Side-chain swaps in an antibody against acyl carrier protein

The target is a bacterial acyl carrier protein: MESLRELKDRIRTLVAEQLGLDVAEVDPEANILDDLGADSLDVVELVMILEDEFDIEVPDEAAEAMRTIADFERYVAKQVA

The starting antibody Fv is: VH: EVQLVESGGGLVQPGGSLRLSCAASEFTLSSYEMSWVRQAPGKGLEWVSVIWPTGSTYYADSVKGRFTISRDNSKNTLYLQMNSLRAEDTGVYYCARGVPPPGDYWGQGTLVTVSS VL: DIQMTQSPSSLSASVGDRVTITCQASQDIDDFLNWYQQKPGKAPKLLIFDATKLQTGVPSRFSASGSGTDFTFTISSLQPEDIATYYCHQDLGKIWTFGQGTRLEIK

In silico complex, binder last:
């Protein structure tokens, strides 16, 4: 199975691609909306990308509770473990 | 302020049943992973069960087949149905909110005593 | 399942002392490690999450470090109100696992 480090790297890459950022600009503790400049559509698209990439389900309610990249990393890690 | 309030504890004989409730306020319970954690008198914390926003449920081996976690989203309330209770199930039962961050809010607990 | 081994089980220290508690995971849990304080008769209170991050409202004398399998929790200058039992907690994956706890007393 993929290591936690590899999982986090994949997630950060996907976020960077979705938001048009350099991977170096993706601070996992930054607020996706407030600090990284995403809007609500960007978040919906990111969720869909993560669902496809990891073959997981992220209900709207769960997505609404997640604010940072680290939140998504924790959710995905817990789903694929 | 976010609040979790447990109820439903009490004294019950071995083999009996109880249903615990955890009423949540100031947040939508179905948006978070929600756990039951118990603590026997003078002992440490023991995770019991979780329900995820997806509705998926998981249980500690010690309670599988006897306990059922559920929720009623219209009442914003978490439940733990406990069947076939044993003396070792005695303890204070807490509900706790998960990510993000894990365990940021806990109820004050409800005591379950399983005794002849 | 992931096992969490916490040391020591109990500890006595004087006001002003530096206190260190350790926690070891049976496998790599990256930074999915949290620290709780529990006072008698009360629910646990989150102090540190994601291995190193101080929860809002928690005094700066509390800190923690580590990743992977070895984690450390520190109180830089023990205060009388820090009498409690402290737990480490892993939340990687679908289940939670707690260390057995460290009971801290004032000499």

Every structure and effect described here comes from a prediction model, and binding has not been measured.

What happens with threonine in place of L:Ile29, which only grazes the target's Leu4? (H: and L: mark the antibody's heavy and light chains, each numbered sequentially, and target residues have no prefix.) Predicted binding is reduced relative to the template, the best design so far, and the variant has no reliable modelled pose. So faint a contact hardly explains this, but the isoleucine may support its loop from within.

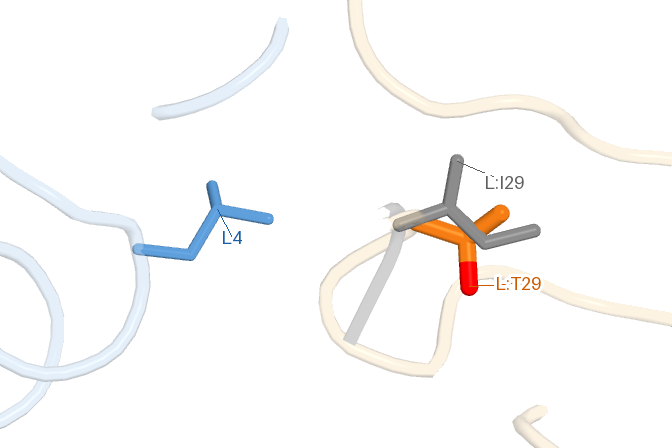
Threonine in place of L:Ile29, overlaid on the template's pose near Leu4, with the old side chain gray, the new one orange and the target blue. In every panel, a dashed line is a polar contact in that particular model; the text counts only contacts that most of the models share.

How does the design fare with serine in place of both H:Thr54, which rests against Glu57 and Pro59, and L:Asp30, which touches Leu4 and forms a salt bridge with Lys8? The pair is predicted to be deleterious, and the model cannot place the antibody with confidence. One swap removes a methyl group and the other a charge, and either loss could be responsible.

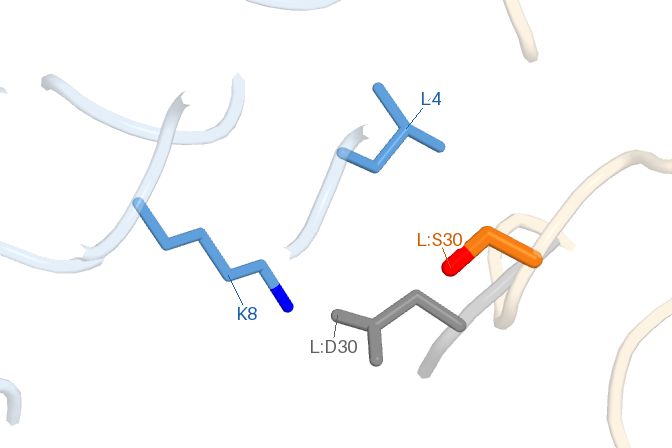
Serine in place of L:Asp30, with Leu4 and Lys8.

What is the effect of threonine in place of H:Val99, which lies against Arg74? Predicted binding is essentially unchanged, so the template stays. The threonine touches Lys78 and hydrogen-bonds to it, and L:Asp31 gains a salt bridge with Arg74, but the backbone of L:Gly93 loses its hydrogen bond to Lys78. The gains and the loss may cancel.

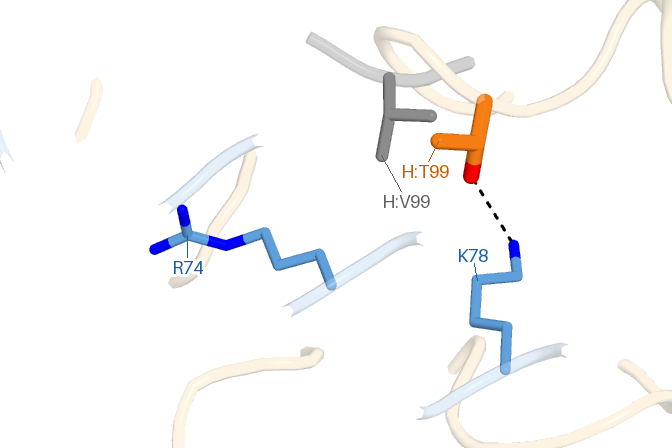
Threonine in place of H:Val99, with Arg74 and Lys78.

What about arginine in place of H:Pro101, which has no stable contact with the target? Predicted binding is greatly improved, and this variant becomes the template. The arginine forms a salt bridge with Asp71, while neighboring H:Pro100 gains contact with Met66 and a backbone hydrogen bond to Arg74. Reaching an acidic partner, perhaps helped by a more flexible loop, seems to outweigh both the nearby positive charge of Arg74 and the loss of that residue's salt bridge with L:Asp91.

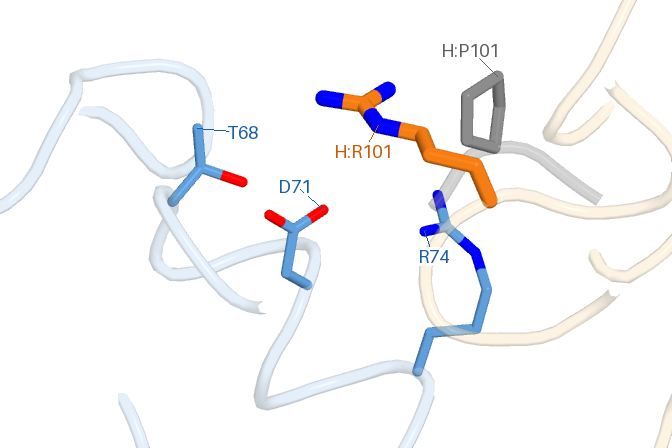
Arginine in place of H:Pro101, with Thr68, Asp71 and Arg74.

L:Asp50 forms a salt bridge with Arg74 but sits near the like-charged Glu29, so what does glutamate in its place do? The swap is predicted to be beneficial and is carried forward. Both relationships persist, so the contacts do not explain the gain. The extra methylene may let the carboxylate meet Arg74 at a better angle.

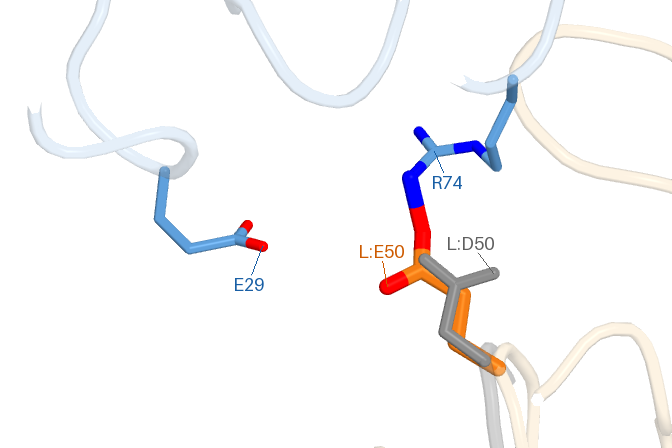
Glutamate in place of L:Asp50, with Glu29 and Arg74.

What follows from serine in place of H:Pro53, whose ring sits against Pro59 and Ala62? Predicted binding is sharply reduced. Serine merely brushes those residues and Tyr75, and H:Val99 loses contact with Arg74, although the light chain gains contacts with Arg74 and Glu29. Proline probably supplies both a snug nonpolar surface and a fixed loop shape.

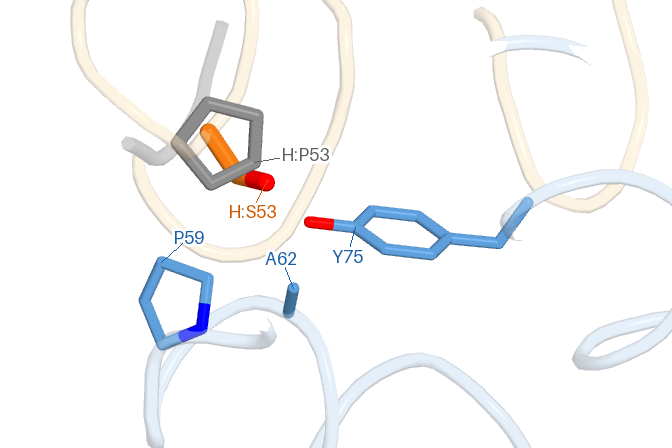
Serine in place of H:Pro53, with Pro59, Ala62 and Tyr75.

How does valine in place of the same H:Pro53 do alongside tyrosine in place of H:Glu33, a salt-bridge partner of Lys78? This variant is predicted to be strongly deleterious and yields no trustworthy pose. Valine is nonpolar but lacks proline's backbone constraint, while tyrosine exchanges a charge for bulk. Their effects cannot be separated here.

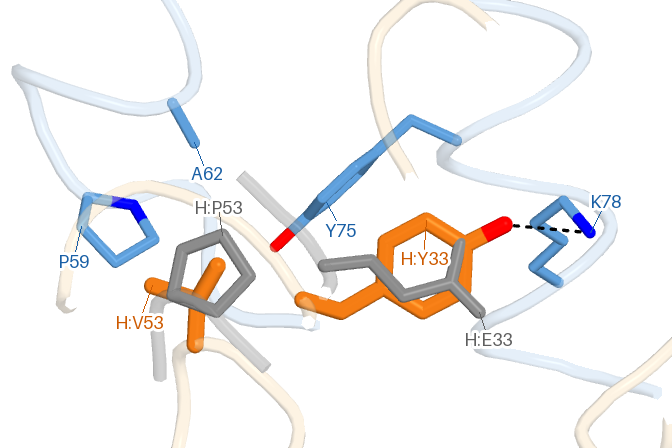
Valine in place of H:Pro53 and tyrosine in place of H:Glu33, with Pro59, Ala62, Tyr75 and Lys78.

What comes of threonine in place of L:Lys94, which lies along Gln79 and hydrogen-bonds to its backbone? Predicted binding falls steeply. The threonine loses Gln79 and only skims Lys78. It is probably too short to stand in for lysine, whose amine can reach the exposed carbonyls at the end of a helix.

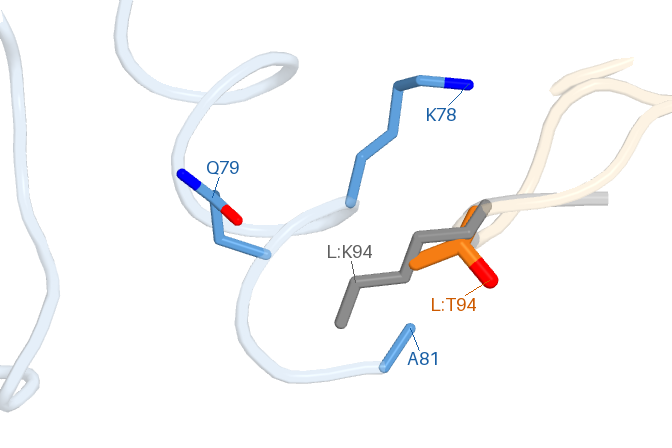
Threonine in place of L:Lys94, with Lys78, Gln79 and Ala81.

H:Pro100 touches Ala65 and Asp71, and its backbone hydrogen-bonds to Arg74, so how does phenylalanine in its place compare? Predicted binding is reduced. The aromatic ring contacts Ala65, Met66 and Asp71, but the hydrogen bond disappears, as do the contacts of H:Val99 with Arg74 and L:Gly93 with Lys78. L:Asp31 gains a bridge to Arg74, yet the larger residue seems to unsettle the surrounding fit.

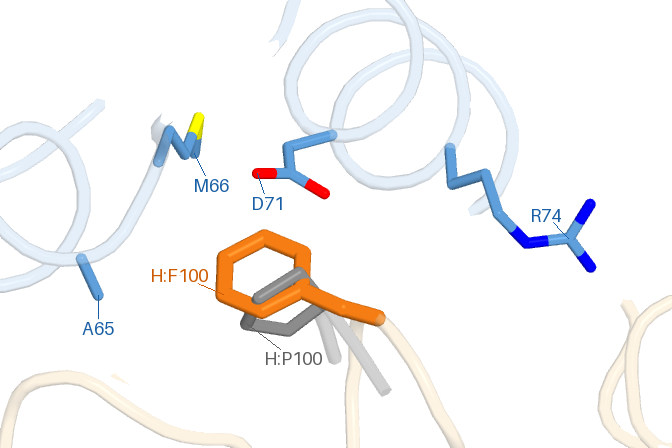
Phenylalanine in place of H:Pro100, with Ala65, Met66, Asp71 and Arg74.

What if the design has arginine in place of H:Ser31, which touches Glu61 and hydrogen-bonds to its backbone, and isoleucine in place of H:Tyr32, which covers Ala65? The predicted effect is severely deleterious, and the pose becomes uncertain. Although arginine might seem suited to an acidic neighbor, it may crowd this close approach, or isoleucine may fail to replace the flat ring.

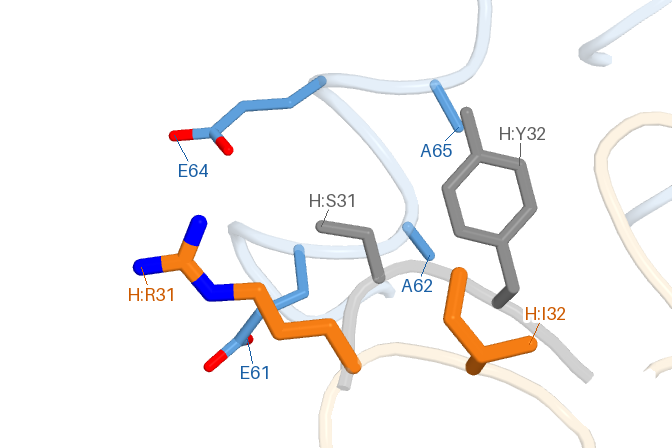
Arginine in place of H:Ser31 and isoleucine in place of H:Tyr32, with Glu61, Ala62, Glu64 and Ala65.

And asparagine in place of H:Ser31 alone, at that same contact with Glu61? Predicted binding is reduced. Asparagine still touches Glu61 but no longer hydrogen-bonds to its backbone, which suggests that serine's short hydroxyl side chain fits the spacing better.

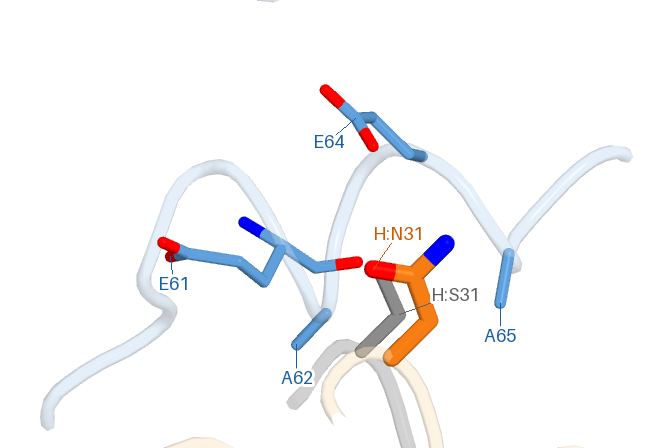
Asparagine in place of H:Ser31, with Glu61, Ala62, Glu64 and Ala65.

What does aspartate in place of H:Glu33, the partner of Lys78, do? It is predicted to be deleterious. The salt bridge gives way to a marginal contact, and although L:Asp31 picks up Arg74, H:Val99 and H:Pro100 lose touch with Arg74 and Ala65, respectively. The charge is the same, so the likely problem is reach.

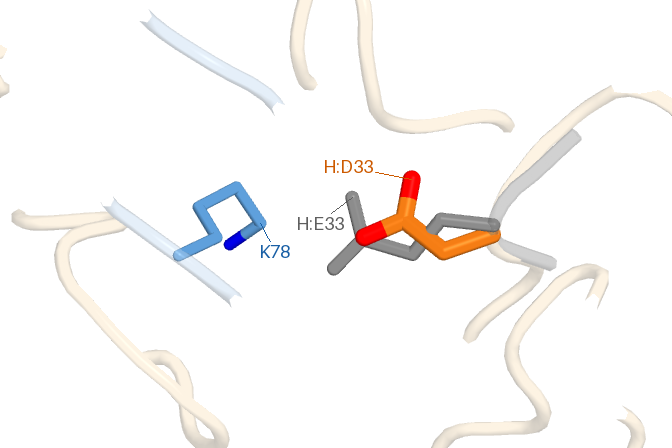
Aspartate in place of H:Glu33, with Lys78.

What results from leucine in place of H:Asp104, which makes no lasting target contact, together with tyrosine in place of L:Leu92, which now rests on Ala81? Predicted binding is improved, and both swaps enter the template. The tyrosine keeps Ala81, and the new leucine stays clear of the target. Elsewhere, H:Pro53 gains Tyr75, H:Arg101 bridges to Glu29, L:Asp31 switches from Lys8 to Arg74, and H:Val99 leaves Arg74 and Tyr75. The benefit may lie in this rearrangement, but neither swap can be credited alone.

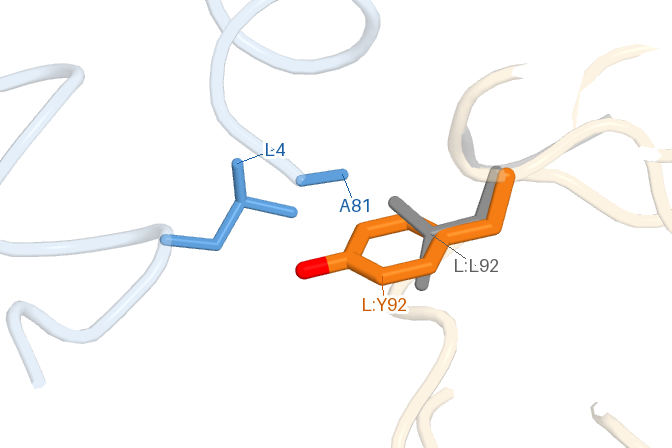
Tyrosine in place of L:Leu92, with Leu4 and Ala81.

How do phenylalanine in place of L:Lys53, which forms a salt bridge with Glu29, and threonine in place of L:Asp91, whose backbone hydrogen-bonds to Lys78, work together? Predicted binding is much reduced. The threonine preserves the backbone bond, but the phenylalanine finds no steady partner. Despite some heavy-chain gains, H:Trp52 loses Tyr75, H:Pro53 loses Pro59 and L:Asp31 loses Arg74. The missing bridge to Glu29 is a plausible cause, though removing the aspartate's charge may also matter.

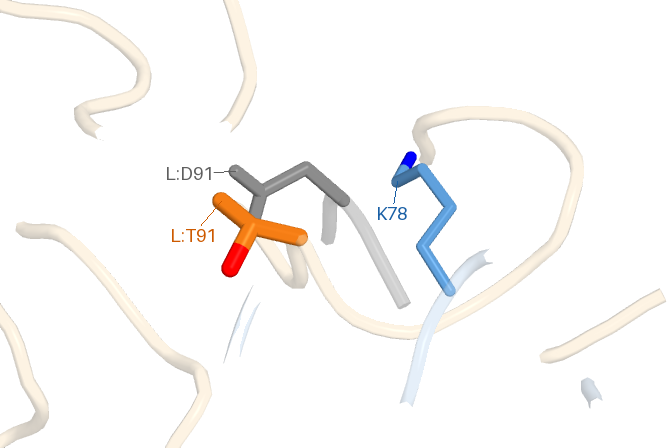
Threonine in place of L:Asp91, with Lys78.

What about alanine in place of H:Thr54, which contacts Glu57 and Pro59, with arginine in place of L:Gly93, whose backbone hydrogen-bonds to Lys78? The combination is predicted to be highly deleterious. Alanine keeps both contacts, whereas arginine loses the hydrogen bond and only brushes Met1 and the target's C-terminal residues. L:Tyr92 also loses Ala81. This points toward a need for glycine's small size or flexibility, although the pairing leaves that unproven.

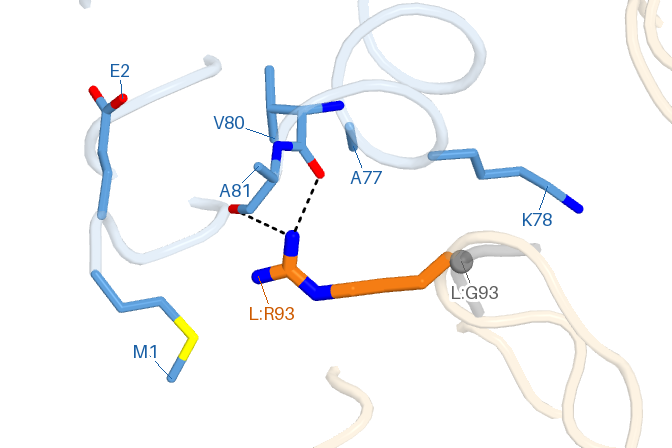
Arginine in place of L:Gly93, with Met1, Ala77, Lys78, Val80 and Ala81.

What is the effect of aspartate in place of H:Ser30, which lightly touches Glu61? Predicted binding drops markedly, even though H:Arg101 regains its bridge with Asp71. The aspartate makes no persistent target contact. Repulsion from the acidic stretch around Glu61 is a possible reason, but the contacts alone do not account for so large a change.

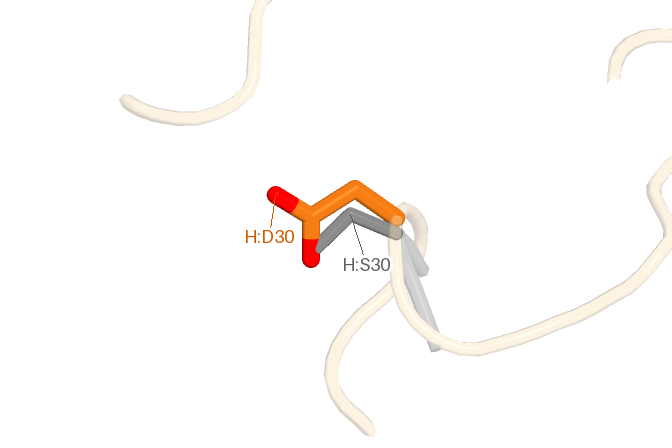
Aspartate in place of H:Ser30, with the earlier binder overlaid on the new pose and no target residue near enough to draw.

The best design overall carries H:Arg101, H:Leu104, L:Glu50 and L:Tyr92. Its interface is modelled with confidence, and its predicted binding is greatly improved over the start. Its sequence is: VH: EVQLVESGGGLVQPGGSLRLSCAASEFTLSSYEMSWVRQAPGKGLEWVSVIWPTGSTYYADSVKGRFTISRDNSKNTLYLQMNSLRAEDTGVYYCARGVPRPGLYWGQGTLVTVSS VL: DIQMTQSPSSLSASVGDRVTITCQASQDIDDFLNWYQQKPGKAPKLLIFEATKLQTGVPSRFSASGSGTDFTFTISSLQPEDIATYYCHQDYGKIWTFGQGTRLEIK

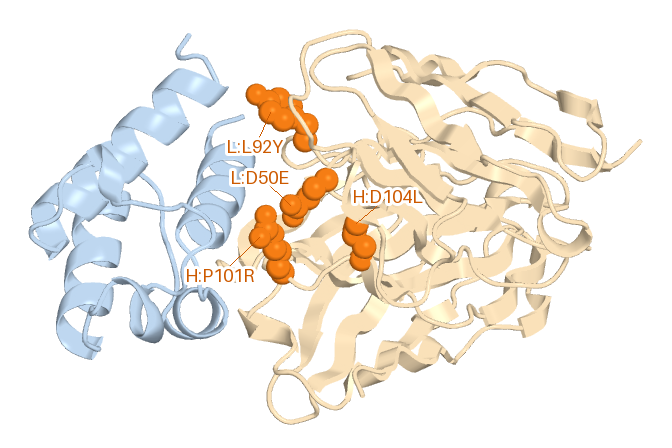
The final complex, with the target pale blue, the binder pale orange and the side chains that differ from the start as orange spheres.

Against this target, the predictions favor complementary charges with enough reach. Arg74 and Lys78 anchor the site, and glutamate does better than aspartate opposite each, at L:50 and H:33, respectively. L:Asp31 adds to the hold on Arg74, and L:Asp30 meets Lys8. Arginine at H:101 can reach Asp71 or Glu29, L:Lys53 also pairs with Glu29, and the long L:Lys94 reaches the backbone of Gln79.

Around these charges, the predictions favor a close fit: proline at H:53 against Pro59, Ala62 and Tyr75, proline at H:100 against Ala65 and Met66, and serine at H:31 beside Glu61. H:Trp52 and L:Phe32 supply aromatic contacts around Lys78, though neither is varied here, and H:99 accepts valine or threonine. The changes to avoid are shortening the side chains at H:33 and L:94, replacing those prolines, enlarging H:Ser31 or probably L:Gly93, and adding negative charge at H:30. Even residues that hardly meet the target, such as L:Ile29, can matter to predicted binding.